Designing an antibody Fv against an archaeal methyltransferase DNA-binding domain

The starting design is an antibody Fv whose heavy chain (HC) sets acidic side chains against a basic patch on the target, while its light chain (LC) lays aromatic rings alongside. The target is an archaeal methylated-DNA-[protein]-cysteine S-methyltransferase DNA binding domain-containing protein, possibly just one domain of it.

Target sequence: MKHKTQFERDVLVATYRIPKGKLSTYKRIAMKIGRPKAYRAVANALHKNPLWPIIPCHRVVSSDGSFSGPKKGANARRNSLEKEGIPIIDGKAKITSQTLF

Starting design: VH: QVQLVQSGAEVKKPGASVKVSCKGSGYNFEFHDMHWVRQAPGQRLEWIGEIEILISEAYYNQKFKGRVTLTVDISASTAYMELSSLRSEDTAVYYCARDGLESDPLWGTLVWGQGTLVTVSS VL: DVVMTQSPLSLPVTPGEPASISCRSSQSLVDYTGYNYLNWYLQKPGQSPQLLIYGASNRASGVPDRFSGSGSGTDFTLKISRVEAEDVGVYYCMQDFHEPLTFGQGTKVEIK

Folding the sequences together gives this model.
């Protein structure tokens, strides 16, 4: 963590705060850290997350509920999120006002 | 093709309100944020705010907070911007602009509507 | 708010000649990956703004290669290698790294 930029640390801290049974999006994480269009940089920071599952990057999805990245990793994140109680519909996480963090 | 079609020009008196509509087509309307931007004559473009359509949550430029309301009707694929307590300096062309998804090659870029001229005069 | 400053504000050109537009931001627009949140839009007469360049240097789809963008951090440049009649209009830089989103004053490019 000490070799991460402040941006990357802010992403990991914001992600750590997502409770079990909730989810967020790359856009919302970017907005919460004050960098509203830095979606790609957020995704990159989470892709390089060395602290999964303590930092629960599987709780962050695209704004349409899709799981980004290679199929094997995306399937693992989908399964983890589903086990935490988030409905998966047509391969995408269901995002509602009750589950969105 | 992505299209954003805005309502027609309006003439208003000071103190009135205006509500501009923006109908989106050619994409999954609820998954994309909608931005609103205006351009007064001789002035730079100004960002008014954005609405996260899926959950109807709006974010405003502090300059306009308290006078602007962003809303959406998902079933009609239409976003709305209402500006109240109009003044002559609110005379501008108002644009809606669709934001891209994280998965799009052009993510974070805006696709603009045709613009709506609002004229505030006594 | 991040202030975006364009120069020049008016740019009369002869067709076939190059044009160059400067944009400076009051705060850095580069993230830790090296991506610059600086976009260029062209507003042709009677039209809405259209995207030319994103990420400081990437041409949007359908944009001719006579348009190029460069720069990083706080200083950015848009160049048109040979101005054509269809390139007239107002050019805006825009930053989308910091909230609120902010635009430059615009540079009016016109045929002299």
């Amino acid at each position: 963590m000490k070799h991460k930029t402040q941006f990357e640390r802010d992403v990991l801290v914001a992600t750590y705060r997502i409770p079990k049974g909730k989810l967020s999006t790359y856009k919302r994480i970017a907005m919460k850290i004050g960098r509203p269009k830095a979606y790609r940089a957020v995704a990159n920071a989470l892709h390089k997350n060395p602290l999964w599952p303590i930092i629960p990057c599987h709780r962050v999805v695209s704004s349409d509920g899709s799981f980004s990245g290679p199929k094997k990793g995306a399937n693992a994140r989908r399964n983890s999120l589903e086990k935490e109680g988030i409905p998966i519909i047509d391969g995408k996480a269901k995002i509602t006002s009750q589950t969105l963090f | 093709q992505v299209q954003l079609v805005q309502s027609g020009a309006e003439v208003k008196k000071p103190g009135a309100s205006v509500k501009v509509s923006c109908k989106g087509s050619g994409y999954n309307f609820e998954f994309h944020d909608m931005h609103w931007v205006r351009q007064a004559p001789g002035q730079r473009l100004e960002w008014i705010g954005e609405i996260e359509i899926l959950i109807s949550e709006a974010y405003y430029n502090q300059k306009f907070k308290g006078r602007v309301t962003l809303t959406v009707d998902i079933s009609a694929s239409t976003a709305y911007m209402e500006l109240s307590s109009l003044r002559s300096e609110d005379t501008a062309v108002y644009y809606c602009a669709r934001d891209g998804l994280e998965s799009d090659p052009l993510w974070g870029t805006l696709v603009w509507g045709q613009g709506t001229l609002v004229t505030v005069s006594s | 708010d991040v202030v975006m400053t364009q120069s020049p504000l008016s740019l009369p050109v002869t067709p076939g000649e190059p044009a160059s537009i400067s944009c400076r931001s009051s705060q850095s627009l580069v993230d830790y990956t090296g991506y610059n949140y600086l976009n260029w839009y062209l507003q042709k007469p009677g039209q809405s703004p259209q995207l030319l360049i994103y990420g400081a240097s990437n041409r949007a789809s359908g944009v001719p290669d006579r348009f190029s963008g460069s720069g990083s951090g706080t200083d950015f440049t848009l160049k048109i290698s040979r101005v054509e009649a269809e390139d007239v209009g107002v050019y805006y830089c825009m930053q989308d790294f910091h909230e609120p989103l902010t635009f430059g004053q615009g540079t009016k490019v016109e045929i002299k």

Every structure and binding effect here is a computer prediction about the interface, not a measurement. Numbering is sequential along each chain and follows no antibody scheme. Binder residues are marked HC or LC, and unmarked residues belong to the target.

In the starting model, HC carboxylates pair with target K27, R28 and K37, and the LC covers R35 through A38 and reaches the helical residues A41 and N44. Each round makes one mutation in the parent sequence, meaning the best design so far.

Q: HC D99, in CDR-H3, forms salt bridges with target K27 and K37 and a hydrogen bond to Y39. What does HC D99W do?

A: It ranks worse and is dropped. The variant cannot be placed reliably, but a bulky, neutral indole is probably a poor substitute for a carboxylate between two lysines.

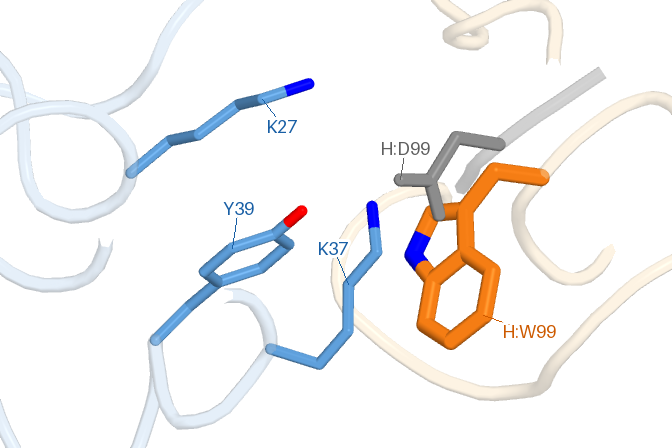
HC D99W, with the old side chain in gray, the new one in orange and target K27, K37 and Y39 in blue. Throughout, dashed lines are the polar contacts of just the one model drawn; only those that persist from model to model count as bonds in the text.

Q: LC D31, in CDR-L1, rests against target A41. How does the hydrophobic replacement LC D31L fare?

A: Computed binding goes down, so aspartate stays. No dependable pose emerges, and the original contact with alanine does not explain the loss.

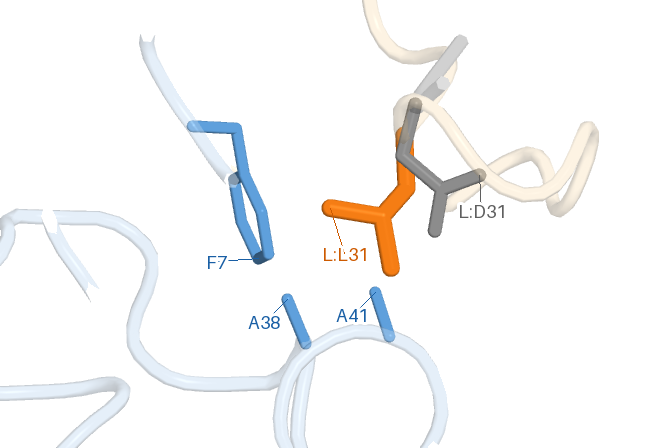
LC D31L, laid onto the parent's pose, near target F7, A38 and A41.

Q: HC L101, in CDR-H3, only grazes target S63 and D64. What happens when HC L101G removes the side chain?

A: The result is a predicted loss, and leucine is retained. The variant's placement is uncertain, though glycine may loosen a loop that positions other contact residues.

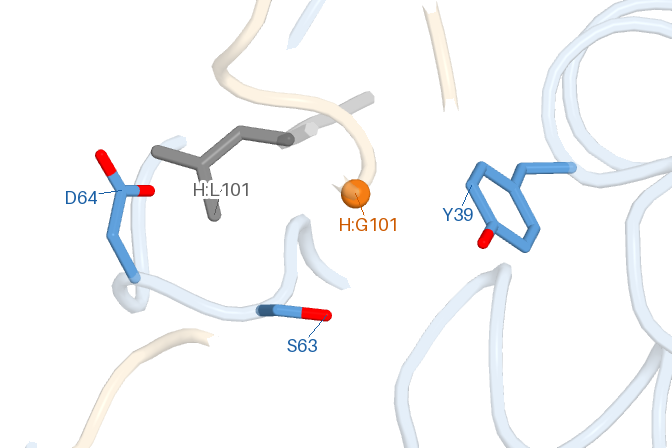
HC L101G beside target Y39, S63 and D64.

Q: LC D96, in CDR-L3, lies against target K37. What comes of putting a ring there with LC D96F?

A: The mutation is predicted to destabilize the complex and is set aside. Without a trustworthy pose, crowding around K37 is only a plausible explanation.

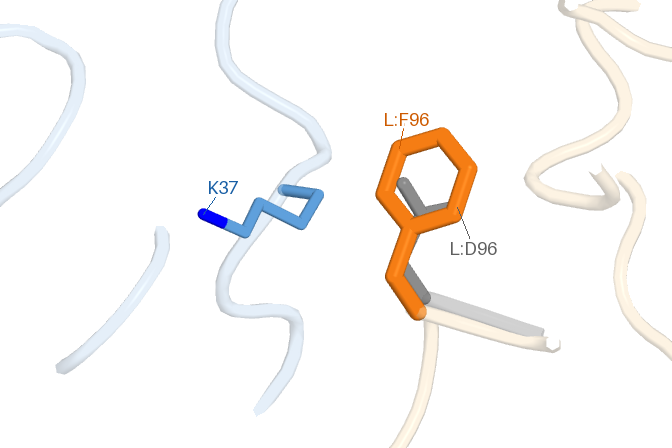
LC D96F, laid onto the parent's pose, with target K37.

Q: HC E102, in CDR-H3, touches target Y26, Y39, S62 and S63. It hydrogen-bonds to the backbones of K27 and S63 and to the S63 side chain. How does HC E102T compare?

A: It ranks worse, leaving the parent sequence unchanged. Its contacts cannot be assigned with confidence, but short, neutral threonine probably cannot reproduce the carboxylate's hydrogen bonds.

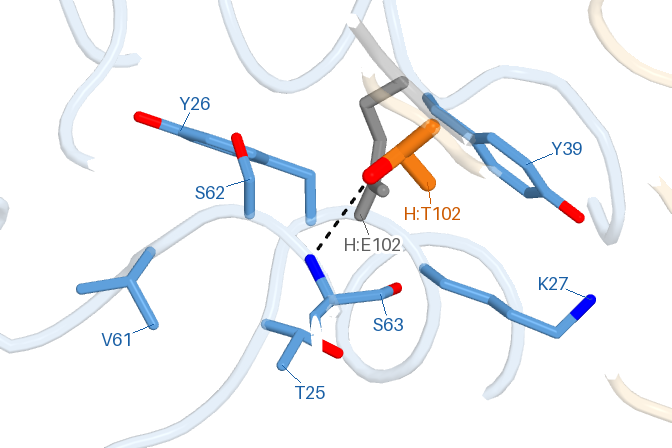
HC E102T among target Y26, K27, Y39, S62 and S63.

Q: At the same site between target K27 and S63, HC E102D keeps the charge and removes a methylene. Which way does the prediction move?

A: Computed binding goes up, and the mutation enters the parent sequence. Aspartate keeps the hydrogen bonds and still meets Y39, S62 and S63, although it leaves Y26 and LC D31 loses contact with A41. The shorter acid may hold the same network with less strain or less loss of flexibility.

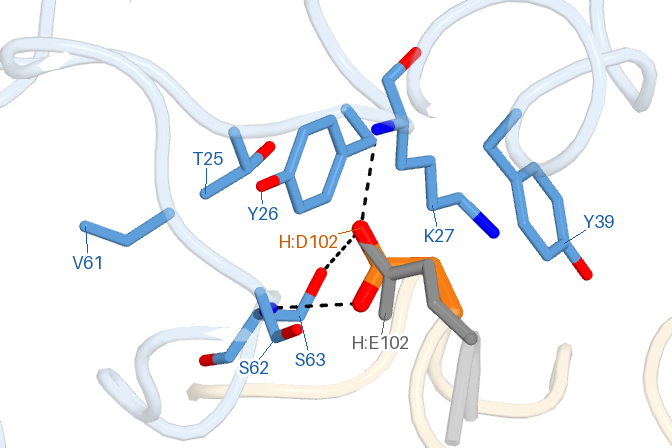
HC E102D among target Y26, K27, Y39, S62 and S63.

Q: LC E99, in CDR-L3, makes only glancing contact with target G34 and P36. What is the effect of LC E99W?

A: It brings a large predicted gain and is carried forward. Tryptophan lies against M31 and P36. Elsewhere, HC E52 reaches M31 and HC D102 gains a hydrogen bond to the Y26 backbone. The broad indole likely covers nonpolar surface that glutamate leaves exposed.

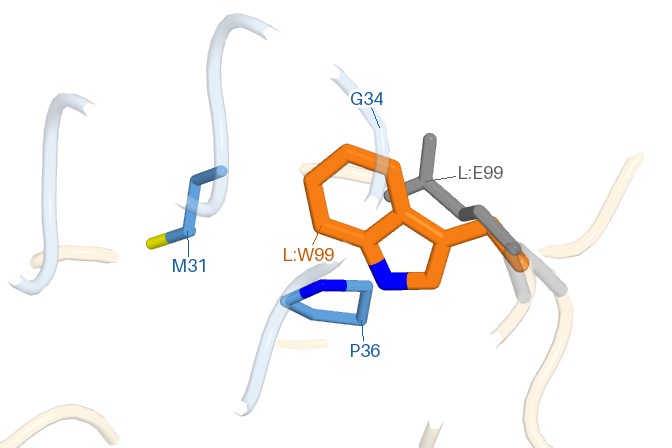
LC E99W with target M31, G34 and P36.

Q: LC Y37, in CDR-L1, sits against target K37 and A38. What follows from LC Y37L?

A: The ranking is about level, so tyrosine stays. Leucine contacts only K37, while LC D31 picks up A41, LC Y32 settles against A45 and LC Y35 meets R40. These additions may offset the lost contact.

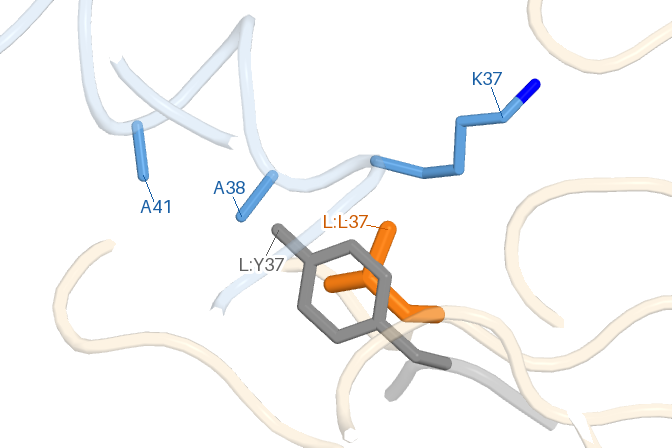
LC Y37L near target K37, A38 and A41.

Q: LC D96 still leans on target K37. How does a small, neutral residue fare there in LC D96S?

A: Computed binding is essentially unchanged, and the parent sequence keeps aspartate. Serine still touches K37, which gains a salt bridge with HC E50, but HC D99 loses its bridge to K27. Packing contacts also come and go, and the exchanges appear to cancel.

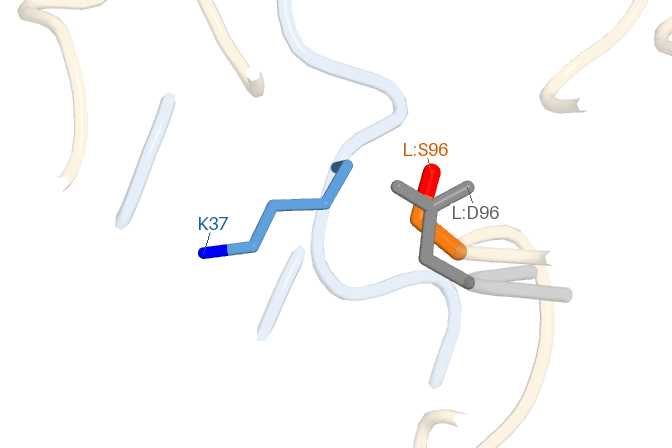
LC D96S beside target K37.

Q: LC W99 spans target M31 and P36. What does a smaller hydrophobic residue do in LC W99V?

A: The modelled interface deteriorates, so tryptophan remains. Valine touches P36 but misses M31, suggesting that reach matters here as well as hydrophobicity.

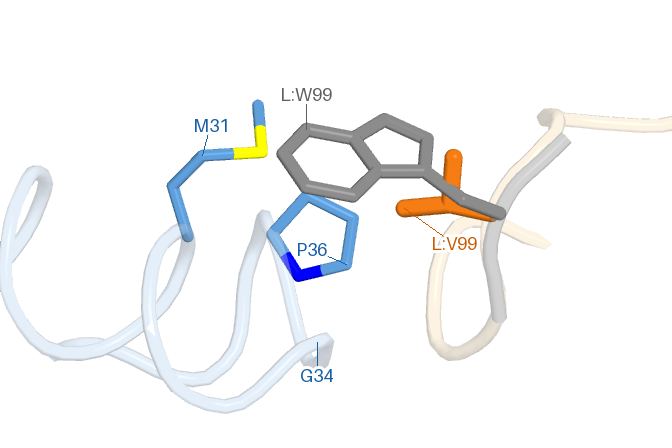
LC W99V with target M31, G34 and P36.

Q: LC Y32, in CDR-L1, contacts target T5, F7, E8, A41 and N44, with hydrogen bonds to N44 and the backbones of A41 and A45. Where does LC Y32E rank?

A: It roughly ties with the parent sequence and is not adopted. Glutamate retains the F7 contact, and both it and LC D31 form salt bridges with R35. Charge pairing may compensate for the ring's lost interactions.

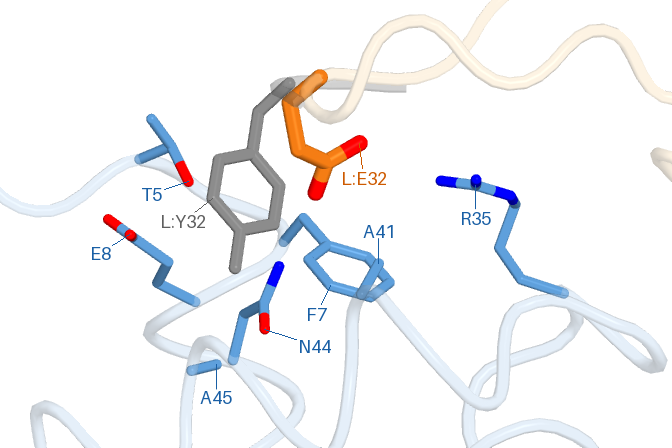
LC Y32E amid target F7, E8, R35, A41 and N44.

Q: HC W107, in CDR-H3, presses against target K37, Y39 and R40. What happens with HC W107G?

A: The modelled interface improves, and glycine joins the parent sequence. Its backbone hydrogen-bonds to Y39, and LC W99 adds contact with G34. Removing the indole may let the loop settle closer, so a side chain that touches the target is not necessarily helping.

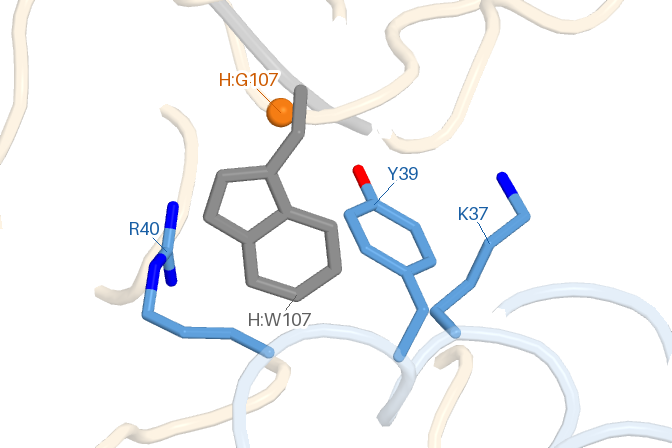
HC W107G next to target K37, Y39 and R40.

Q: LC W99 now covers target M31, G34 and P36. How does this parent sequence respond to LC W99A?

A: Computed binding falls, and the mutation is discarded. Alanine only brushes G34 and P36. LC F97 gains contact with A38, but that apparently cannot replace the indole's coverage.

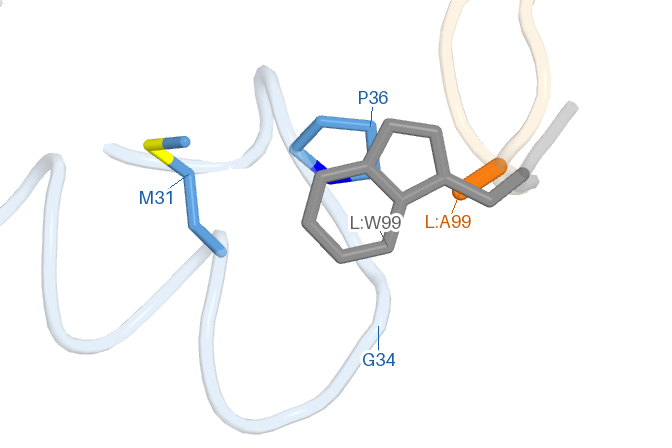
LC W99A with target M31, G34 and P36.

Q: HC G108, in CDR-H3, hydrogen-bonds through its backbone to target K37 and Y39. What does HC G108S change?

A: Predicted binding holds steady, so glycine stays. Serine preserves those bonds, nestles against both residues and adds a hydrogen bond to K37, while HC E52 loses its packing against R28. The added contacts may merely repay the cost of fitting in a polar side chain.

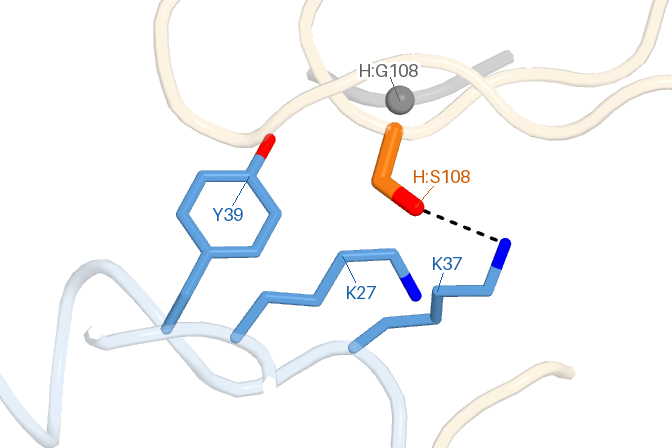
HC G108S near target K27, K37 and Y39.

Q: LC D96 remains against target K37, but the parent sequence now contains HC W107G. What does LC D96S do in this round?

A: This time it is predicted to stabilize the complex, and it is kept. Serine touches K37 and forms a backbone-to-backbone hydrogen bond with it. K37 also gains a hydrogen bond with HC H35 and a salt bridge with HC E50, while HC D99 loses its bridge to K27. Only HC W107G separates the two tests, so removing that indole may let the site around K37 rearrange more favorably.

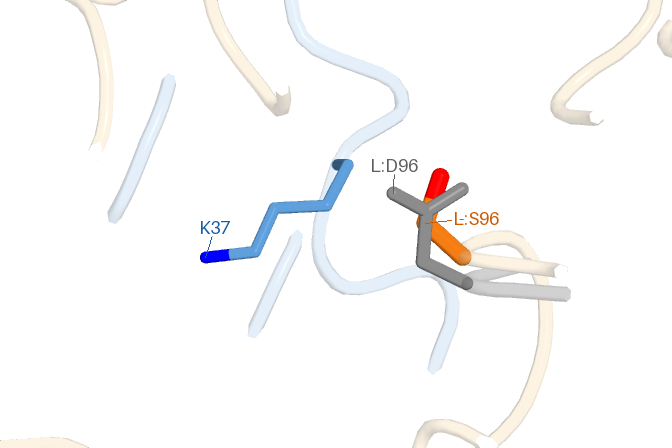
LC D96S beside target K37.

Q: HC G108 now only skims target K37 and Y39. How does the longer side chain of HC G108Q fare?

A: It ranks worse and is left out. Glutamine rests on Y39, HC E50 switches its salt bridge from K37 to K27, and HC D99 regains K27. Glutamine may be large enough to disturb the arrangement around K37, whereas serine fits in the earlier parent.

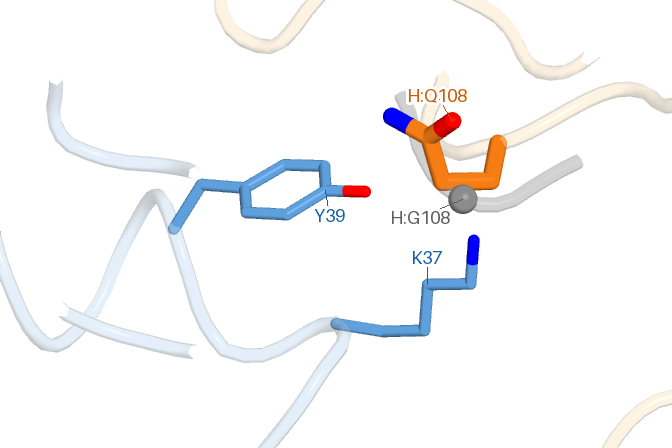
HC G108Q with target K37 and Y39.

Q: HC D99 currently forms a salt bridge with target K37. What results from lengthening it with HC D99E?

A: There is no clear predicted change, and aspartate is retained. Glutamate keeps the bridge, lies against K37 and Y39 and hydrogen-bonds to Y39, but HC H35 loses its bond to K37. Taken with the tryptophan result, this suggests that an acid of either length suits the site.

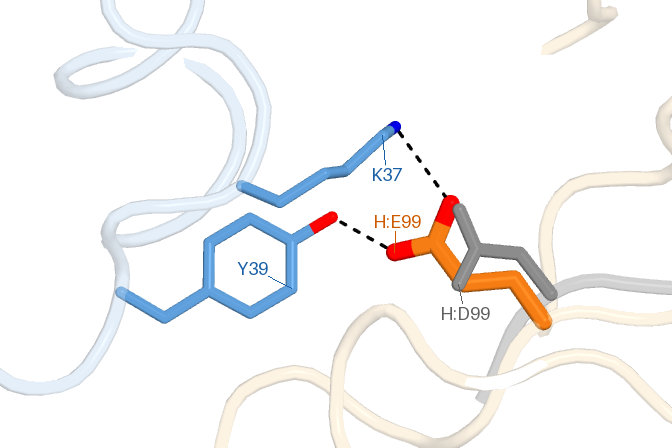
HC D99E with target K37 and Y39.

The best design carries HC E102D+W107G and LC D96S+E99W. It ranks far better than the start, and its interface is predicted with confidence.

Final design: VH: QVQLVQSGAEVKKPGASVKVSCKGSGYNFEFHDMHWVRQAPGQRLEWIGEIEILISEAYYNQKFKGRVTLTVDISASTAYMELSSLRSEDTAVYYCARDGLDSDPLGGTLVWGQGTLVTVSS VL: DVVMTQSPLSLPVTPGEPASISCRSSQSLVDYTGYNYLNWYLQKPGQSPQLLIYGASNRASGVPDRFSGSGSGTDFTLKISRVEAEDVGVYYCMQSFHWPLTFGQGTKVEIK

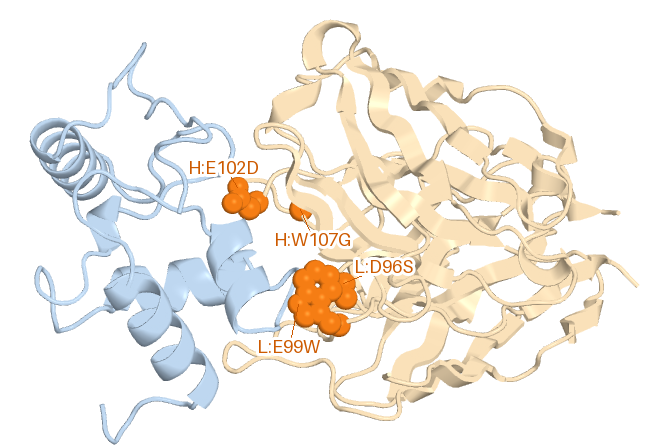
The whole final complex, with the target in pale blue, the binder in pale orange and side chains that differ from the start as orange spheres.

The predictions favor a binder that meets this target's basic patch with acids: HC D33, HC E52 and HC E57 around K27 and R28, and HC E50 with an acid at HC 99 around K37. Of these, only HC 99 is tested by mutation. At HC 102, aspartate is preferred over glutamate for bonding to the K27 and S63 backbones. LC 99 calls for a broad aromatic side chain, with tryptophan covering M31, G34 and P36.

Near K37 and Y39, the predictions favor small residues: glycine at HC 107, serine at LC 96 once that glycine is present, and glycine or serine at HC 108. There is more freedom at LC 32, which accepts tyrosine or glutamate, and at LC 37, which accepts tyrosine or leucine. The choices they disfavor are bulky rings at HC 99 or LC 96, glutamine at HC 108, threonine at HC 102, glycine at HC 101, leucine at LC 31 and small side chains at LC 99.